Antibody Fv design against a Streptomycetaceae acyl carrier protein

The target was an acyl carrier protein from Streptomycetaceae.

Target sequence: MDEEIRQVIAGAPKLRDIVPGLPADADLWDAGMDSVTSVQMMLLLEDHYGVEFPQAVLTRETFTSIRSIGSALAPLLDEQRATPR

Starting Fv, with each chain numbered sequentially: VH: DVQLQESGPSLVKPSQTLSLTCSVTGDTRNLNRWSWIRKFPGNRLEYMGYVRLSGGTNYNPSLKSRISITRDTSKNQYYLDLNSVTTEDTATYYCANIARGYWGQGTLVTVSA VL: DIVLTQSPATLSVTPGNSVSLSCRASQSVQLELHWYQQKSHESPRLLIKYANILQSGIPSRFSGSGSGTDFTLSINSVETEDFGMYFCQQSSGSAYTFGGGTKLEIK

Computed backbone of the complex, before any changes:
């Protein structure tokens, strides 16, 4: 999951050169992410995974690292895979 | 890769219901919104609506009284029904997953007496 | 409804020259503006998502800019395969809308 997230967020221009060597628990804000880029990252993730982040999840802590993004995505993907009847 | 194909009649008479099917193959993981878009003569594109895998829908307000978009997740098929058509509904109809940029090849539907 | 106004309606260009296509929204769409190319008898092809994110497989001569209400698609050194229709699309409103398109044609 961390590698898939890495590829998705690298679509944001400001993250393109930062993310390929960045450890999954490294702080993205310290690495150069800004508020505009964080919105683009969120939207790219929603498109890729087919989810909508709940308002409660839209926090700086959630988007601090590749690892924290993955932790926020996991329950949303589990709900999605619980197939509708 | 993901492939989308529209199917259905190419000719529909006024006042009838236009019914189209979108058949999807390939890796559909995380593809949760399936849309219908049409292109009129003169190159104007119109978003018609989408259906979520859960069955929830979003419709263009201009079509809300006439449109139904449904799905059969076991077949990976998504359906458009447009009621009470007129000649103004003549268009090329596309199914798509807009978020991921996947589009079918389109199917021309002519509404004529 | 959010109206997207594209200009010019038609743009004639000699291959090798650069062009800019405009899309103006009737209200802010923030960054939720996307660009498509459509050639005759083909499906729309997504070029740019979220104002400036170039999609995989799209040549780097394409770029996007803008936010809020004013957006631009730029094509640096137009090639013969670039002629066709270009549409902007917004995903901010309750229903998605498309612009009326710009036809890019050979001069």
């Amino acid at each position: 999951m961390d590698e898939e997230i890495r590829q998705v967020i690298a679509g944001a221009p400001k993250l393109r050169d930062i993310v390929p060597g960045l450890p999954a628990d490294a702080d993205l804000w310290d690495a150069g992410m800004d508020s505009v880029t964080s919105v683009q990252m969120m939207l790219l993730l929603e498109d890729h995974y087919g989810v909508e982040f709940p308002q409660a999840v839209l926090t700086r802590e959630t988007f601090t690292s590749i690892r924290s993004i993955g932790s926020a995505l996991a329950p949303l993907l589990d709900e999605q895979r619980a197939t509708p009847r | 890769d993901v492939q989308l194909q529209e199917s259905g009649p190419s000719l529909v008479k006024p006042s009838q219901t236009l019914s189209l099917t979108c058949s999807v193959t390939g890796d559909t993981r995380n593809l949760n919104r399936w849309s219908w878009i049409r292109k009129f003569p003169g190159n104007r594109l119109e978003y018609m609506g989408y259906v979520r895998l859960s069955g929830g829908t979003n419709y263009n307000p201009s079509l809300k009284s006439r449109i139904s978009i449904t799905r059969d997740t076991s077949k990976n098929q998504y359906y458009l029904d447009l009621n009470s058509v007129t000649t103004e509904d003549t268009a090329t109809y596309y199914c798509a997953n807009i978020a991921r940029g996947y589009w079918g090849q389109g199917t021309l539907v002519t509404v004529s007496a | 409804d959010i109206v997207l106004t594209q200009s010019p309606a038609t743009l004639s260009v000699t291959p090798g020259n650069s062009v800019s296509l405009s899309c103006r929204a009737s209200q802010s769409v923030q960054l939720e503006l996307h660009w498509y190319q459509q050639k005759s008898h083909e499906s729309p092809r997504l070029l740019i998502k979220y104002a400036n994110i170039l999609q995989s497989g799209i040549p780097s001569r394409f770029s996007g800019s803008g936010s809020g209400t004013d957006f631009t698609l730029s094509i640096n050194s137009v090639e013969t395969e670039d002629f066709g229709m270009y549409f902007c699309q917004q995903s901010s409103g309750s229903a998605y809308t498309f612009g009326g398109g710009t036809k890019l044609e050979i001069k």

All structures were predicted, and every effect on binding was inferred from how those models scored rather than measured.

The first mutant combined heavy-chain N to T at position 32 with light-chain L to I at position 31. The modelled interface deteriorated sharply, and the starting design remained the parent sequence. Heavy-chain N32 had rested against target G50 and hydrogen-bonded to its backbone, while light-chain L31 had leaned on target Q40. Both replacements branch close to the backbone, which may have spoiled the fit, but no reliable pose emerged and neither swap could be blamed individually.

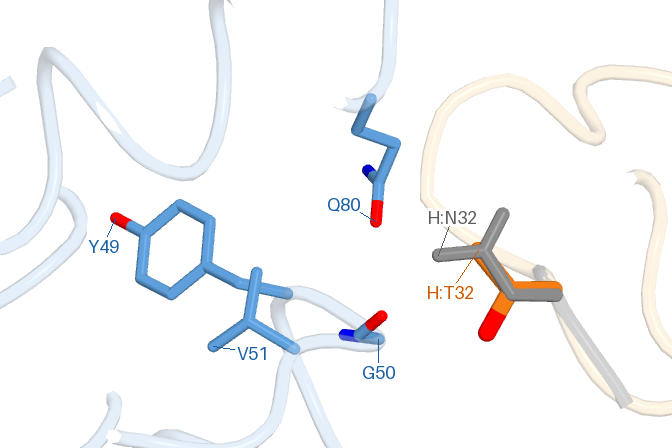
Heavy-chain N to T at position 32, overlaid on the parent pose near target Y49, G50, V51 and Q80, with the old side chain gray, the new one orange and target residues blue. Each close-up shows one of several predicted models, with close polar atoms joined by dashes; the description keeps to bonds found in a majority of the models.

Light-chain N to D at position 52, in CDR-L2, made the modelled interaction weaker and was dropped. Both residues hydrogen-bonded to target Q40, so the contacts did not explain the loss. Aspartate has much the same shape as asparagine, and its negative charge may have been unwelcome on this acidic target.

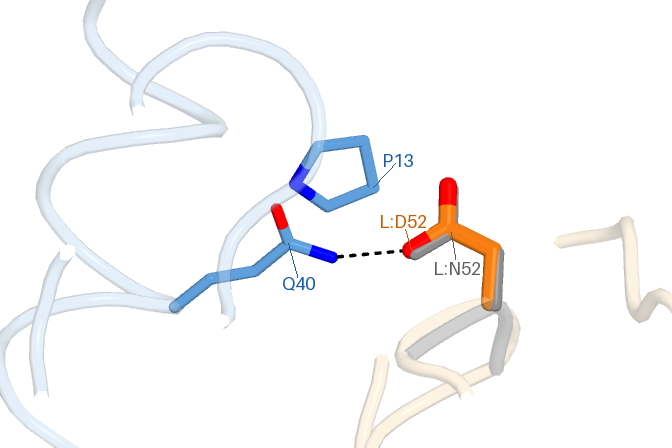
Light-chain N to D at position 52, with target P13 and Q40.

Heavy-chain L to W at position 53 was paired with light-chain Y to R at position 50. The result was a large predicted loss, with no dependable placement of the antibody. Heavy-chain L53 had only grazed target P84, but light-chain Y50 had lain across target L43, L44 and D47 and hydrogen-bonded to D47 and, through a backbone interaction, to Q40. Arginine could in principle pair with D47, yet it lacks a ring to cover the leucines. That seemed the likelier cause, although the tryptophan may have contributed.

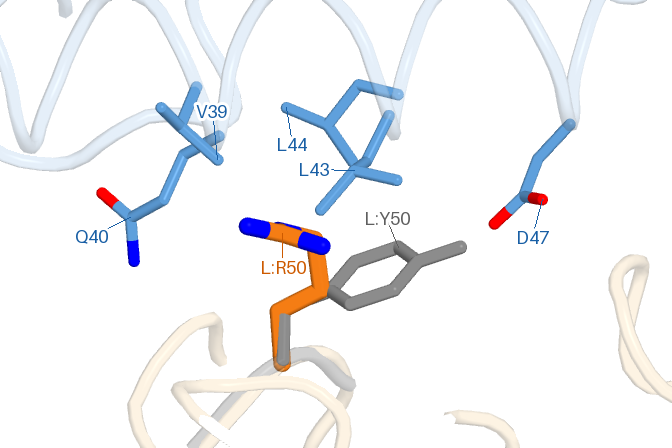
Light-chain Y to R at position 50, overlaid on the parent pose beside target V39, Q40, L43, L44 and D47.

With light-chain K to S at position 49, the mutant was far inferior by the score. This framework lysine had formed a salt bridge with target D47, and without it the model could not settle on a binding mode. Serine is short and uncharged, so the result suggested that D47 needed a positive partner with enough reach.

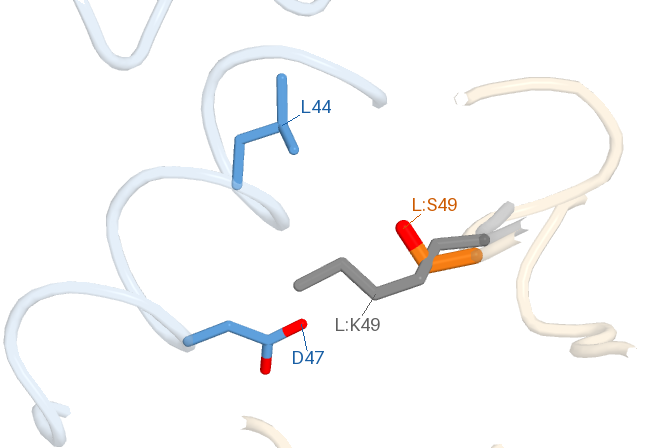
Light-chain K to S at position 49, with target L44 and D47.

Two heavy-chain swaps, N to L at position 32 and L to F at position 53, together made the modelled interaction much weaker. The pose became uncertain. Leucine is about the size of asparagine but cannot reproduce its side-chain hydrogen bond to the backbone of target G50. The effect of the phenylalanine, at the rim near target P84, could not be separated from that.

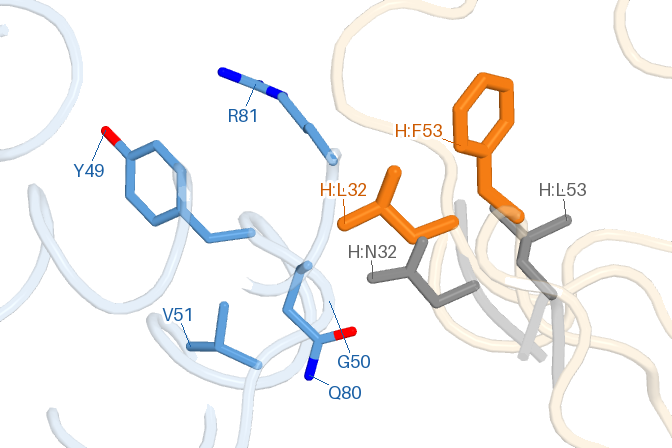
Heavy-chain N to L at position 32 and L to F at position 53, with target Y49, G50, V51, Q80 and R81.

A mutant carrying only light-chain L to N at position 31, in CDR-L1, was predicted to bind far more weakly. The leucine had sat against target Q40, and no trustworthy complex was found with asparagine. An amide might seem a natural partner for glutamine, but the neighboring target residues V36 and L43 are hydrophobic, and this stretch of helix probably preferred a nonpolar side chain.

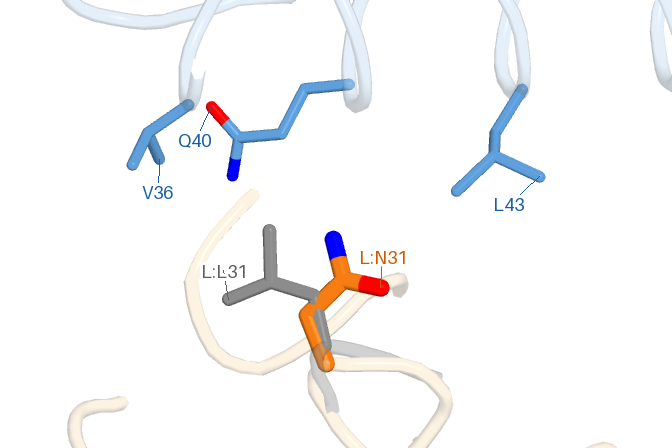
Light-chain L to N at position 31, overlaid on the parent pose near target V36, Q40 and L43.

Heavy-chain R to E at position 52 came with light-chain Y to D at position 50. The modelled interface deteriorated severely, leaving no credible pose. The first swap reversed the charge of a residue that had formed a salt bridge with target E52. The second removed the ring covering target L43 and L44 and put an acid next to target D47. Repulsion was plausible at either site, and their shares were unknown.

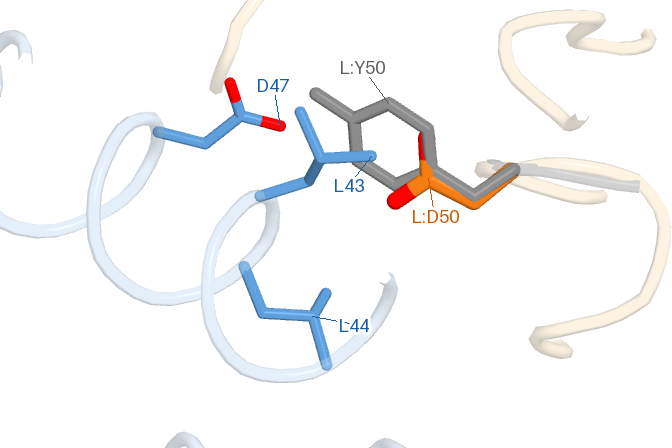
Light-chain Y to D at position 50, overlaid on the parent pose beside target L43, L44 and D47.

Light-chain L to T at position 31 produced a large predicted loss. The leucine's contact with target Q40 gave way to a complex that could not be modelled with confidence. Threonine is shorter and partly polar. Taken with the asparagine result, this suggested that the site needed leucine's nonpolar bulk, and perhaps its particular shape, since the mutant containing isoleucine had also fared badly.

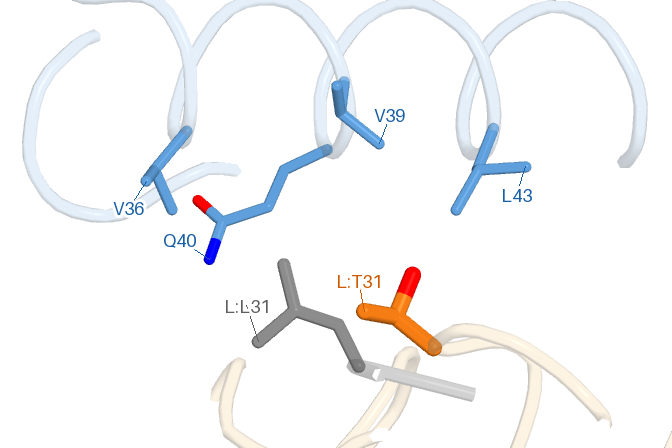
Light-chain L to T at position 31, with target V36, V39, Q40 and L43.

The modelled interaction became much weaker with light-chain N to T at position 52. Asparagine had hydrogen-bonded to target Q40, and aspartate had kept that bond, but threonine yielded no convincing pose. Its hydroxyl lies closer to the backbone and may not have reached the glutamine. Both substitutions were consistent with a preference for a neutral amide.

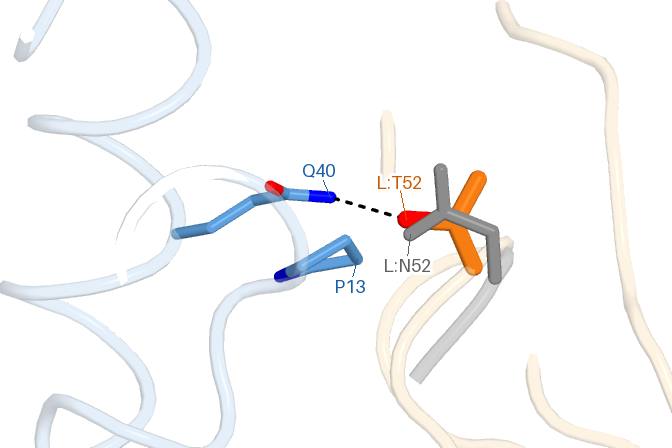
Light-chain N to T at position 52, with target P13 and Q40.

Heavy-chain N to H at position 30, in CDR-H1, left the score essentially unchanged and was not adopted. Like asparagine, histidine nestled against target Y49. The backbone-to-backbone hydrogen bond with target G50 disappeared and a hydrogen bond to target Q80 appeared, an exchange that seemed to balance out.

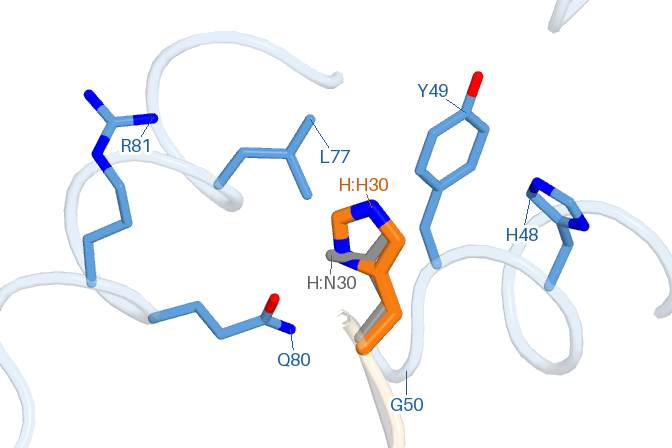
Heavy-chain N to H at position 30, with target H48, Y49, G50, L77, Q80 and R81.

The next mutant joined heavy-chain R to K at position 33 with light-chain L to W at position 31. It was markedly inferior by the score, and its pose was unreliable. Heavy-chain R33 had formed a salt bridge with target E52, and lysine kept the charge with less reach. Tryptophan may have been too large for the leucine's place against target Q40. Given the earlier sensitivity of light-chain position 31, this mutant could not show whether the lysine was tolerated.

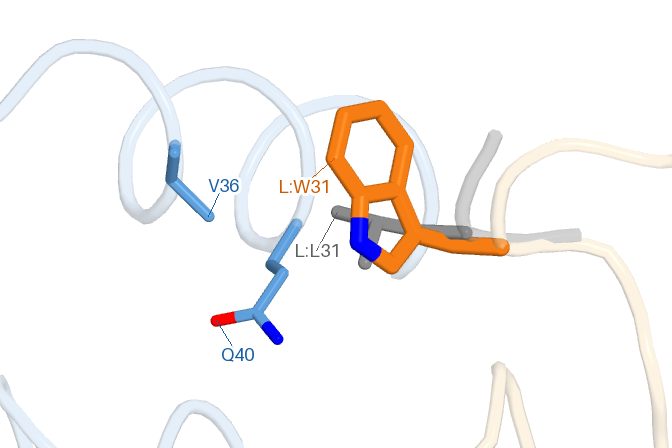
Light-chain L to W at position 31, with target V36 and Q40.

Heavy-chain R to S at position 100, in CDR-H3, brought a predicted loss. Arginine had lain along target H48 and hydrogen-bonded to its backbone, whereas serine made no consistent contact with the target. It was probably too short to reach the end of that helix. The starting design was still the parent sequence.

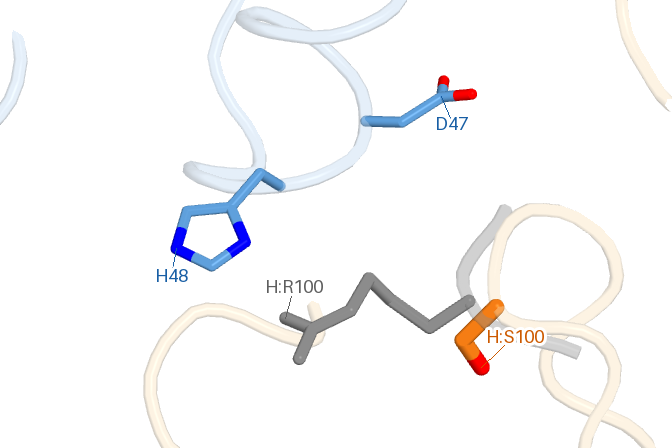
Heavy-chain R to S at position 100, with target D47 and H48.

Heavy-chain R to K at position 52 was combined with heavy-chain A to P at position 99. The modelled interface improved, and this mutant became the parent sequence. The contacts themselves were unchanged: lysine kept the salt bridge with target E52, and proline touched target D47 as alanine had. Proline may have stiffened CDR-H3, or lysine may have fitted better in CDR-H2, but neither was tested alone.

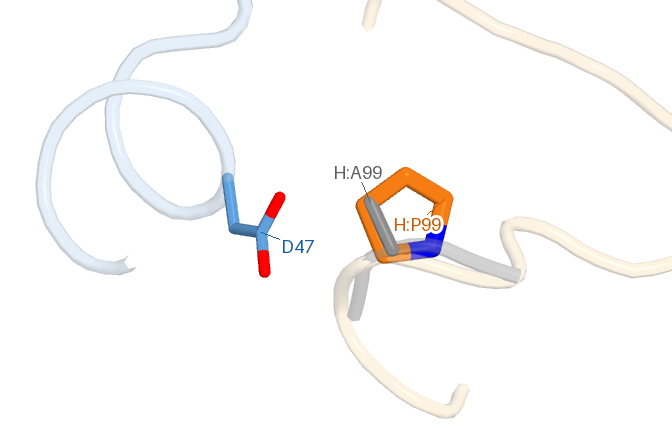
Heavy-chain A to P at position 99, with target D47.

On this new parent sequence, heavy-chain N to S at position 32 was predicted to bind more weakly and was set aside. Serine preserved the hydrogen bond to the backbone of target G50 but lost asparagine's close packing against that residue. Glycine leaves the backbone exposed, and the larger amide apparently both bonded to it and filled the space above it.

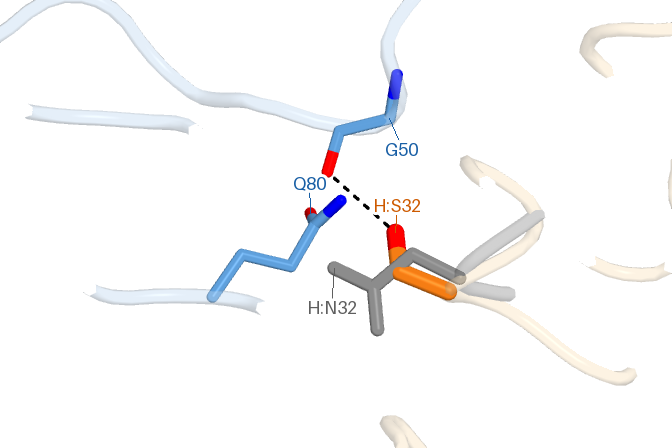
Heavy-chain N to S at position 32, with target G50 and Q80.

Heavy-chain N to D at position 32, together with heavy-chain S to E at position 54, caused a steep predicted loss. No well-defined complex remained. Aspartate cannot donate a hydrogen bond from its side chain, which may have cost the link to target G50. Heavy-chain S54 had merely brushed target T83 and P84. Both swaps also added negative charge facing an acidic protein, so either could have been responsible.

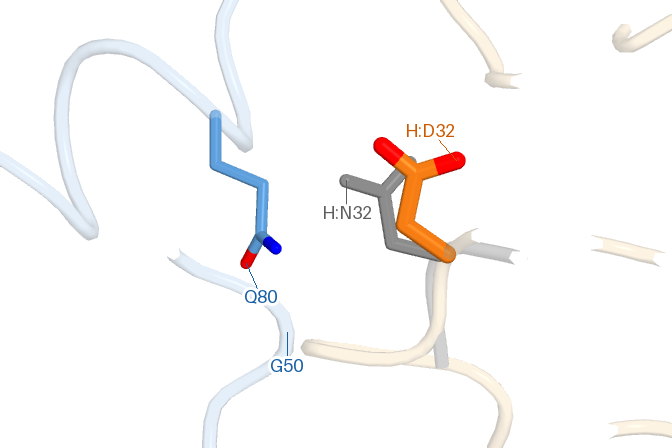
Heavy-chain N to D at position 32, with target G50 and Q80.

After heavy-chain K to Y at position 52, the modelled interaction was far weaker. Tyrosine could not replace the salt bridge with target E52, and the antibody no longer docked convincingly. Arginine and lysine had both supported the interface here, while mutants with glutamate or tyrosine had not, which pointed to a need for positive charge.

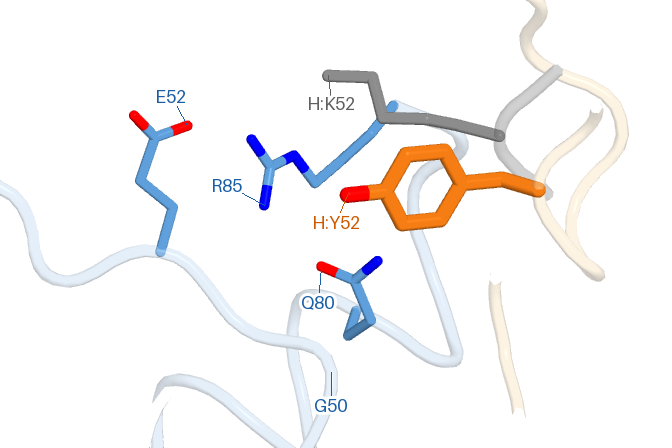
Heavy-chain K to Y at position 52, with target G50, E52, Q80 and R85.

Light-chain E to K at position 32, in CDR-L1, gave a predicted gain and was carried into the parent sequence. The glutamate had made no lasting target contact, and the lysine only lightly met target L43. Elsewhere, heavy-chain N32 picked up a hydrogen bond to target Q80. With so little direct contact, the benefit may have come from replacing an acid with a base near the helix bearing target D47.

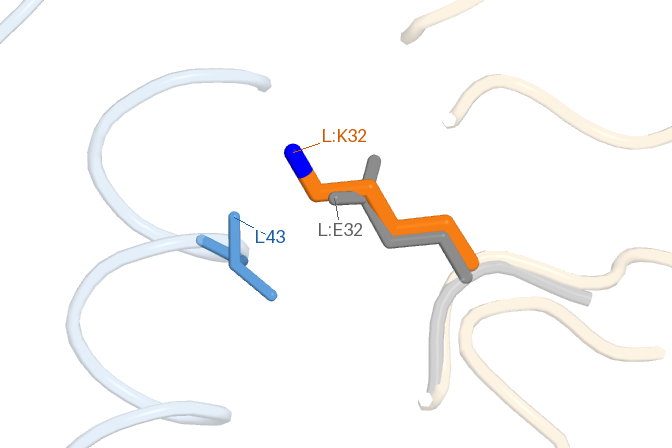
Light-chain E to K at position 32, with target L43.

Light-chain A to V at position 51, in CDR-L2, was superior to that parent sequence by the score and was kept. Neither residue contacted the target consistently, but light-chain L31 now nestled against target V36 and V39. The larger valine may have acted indirectly, nudging the adjacent CDR-L1 loop toward this hydrophobic patch.

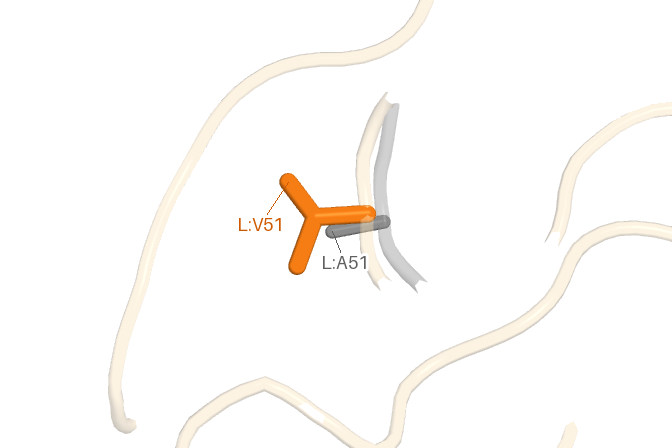
Light-chain A to V at position 51, with no target residue near enough to be drawn.

That mutant was the best design overall, with a confidently modelled interface, and it was predicted to bind much more tightly than the starting Fv. It carried heavy-chain K52 and P99 and light-chain K32 and V51.

Final Fv: VH: DVQLQESGPSLVKPSQTLSLTCSVTGDTRNLNRWSWIRKFPGNRLEYMGYVKLSGGTNYNPSLKSRISITRDTSKNQYYLDLNSVTTEDTATYYCANIPRGYWGQGTLVTVSA VL: DIVLTQSPATLSVTPGNSVSLSCRASQSVQLKLHWYQQKSHESPRLLIKYVNILQSGIPSRFSGSGSGTDFTLSINSVETEDFGMYFCQQSSGSAYTFGGGTKLEIK

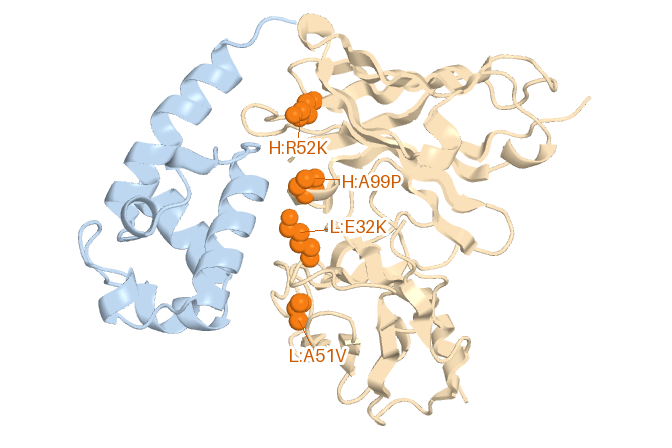
The final complex, with the target pale blue, the Fv pale orange and side chains that differ from the start shown as orange spheres.

The predictions favored a binder that covered the hydrophobic face of the target helix from V36 to D47. Light-chain L31 met target V36 and V39, light-chain K32 touched target L43, and the ring of light-chain Y50 spanned target L43 and L44 while hydrogen-bonding to D47. Light-chain I53, which was never varied, added nonpolar contact with target G11, A12, Q40 and L44.

They also favored long, positive side chains opposite the target's acids: light-chain K49 for target D47, and heavy-chain R33 with a lysine or arginine at heavy-chain position 52 for target E52. Neutral amides suited light-chain position 52, facing target Q40, and heavy-chain position 32, facing target G50. Target H48 was served better by arginine than serine at heavy-chain position 100, while heavy-chain position 30 accepted asparagine or histidine beside target Y49.

The changes to avoid, by these predictions, were adding acidic residues at the interface, removing salt bridges, shortening side chains that reached the target backbone and replacing light-chain L31 with a polar residue. The modelled gains came from mutants that preserved the core contacts and adjusted the charge or loop shape around them.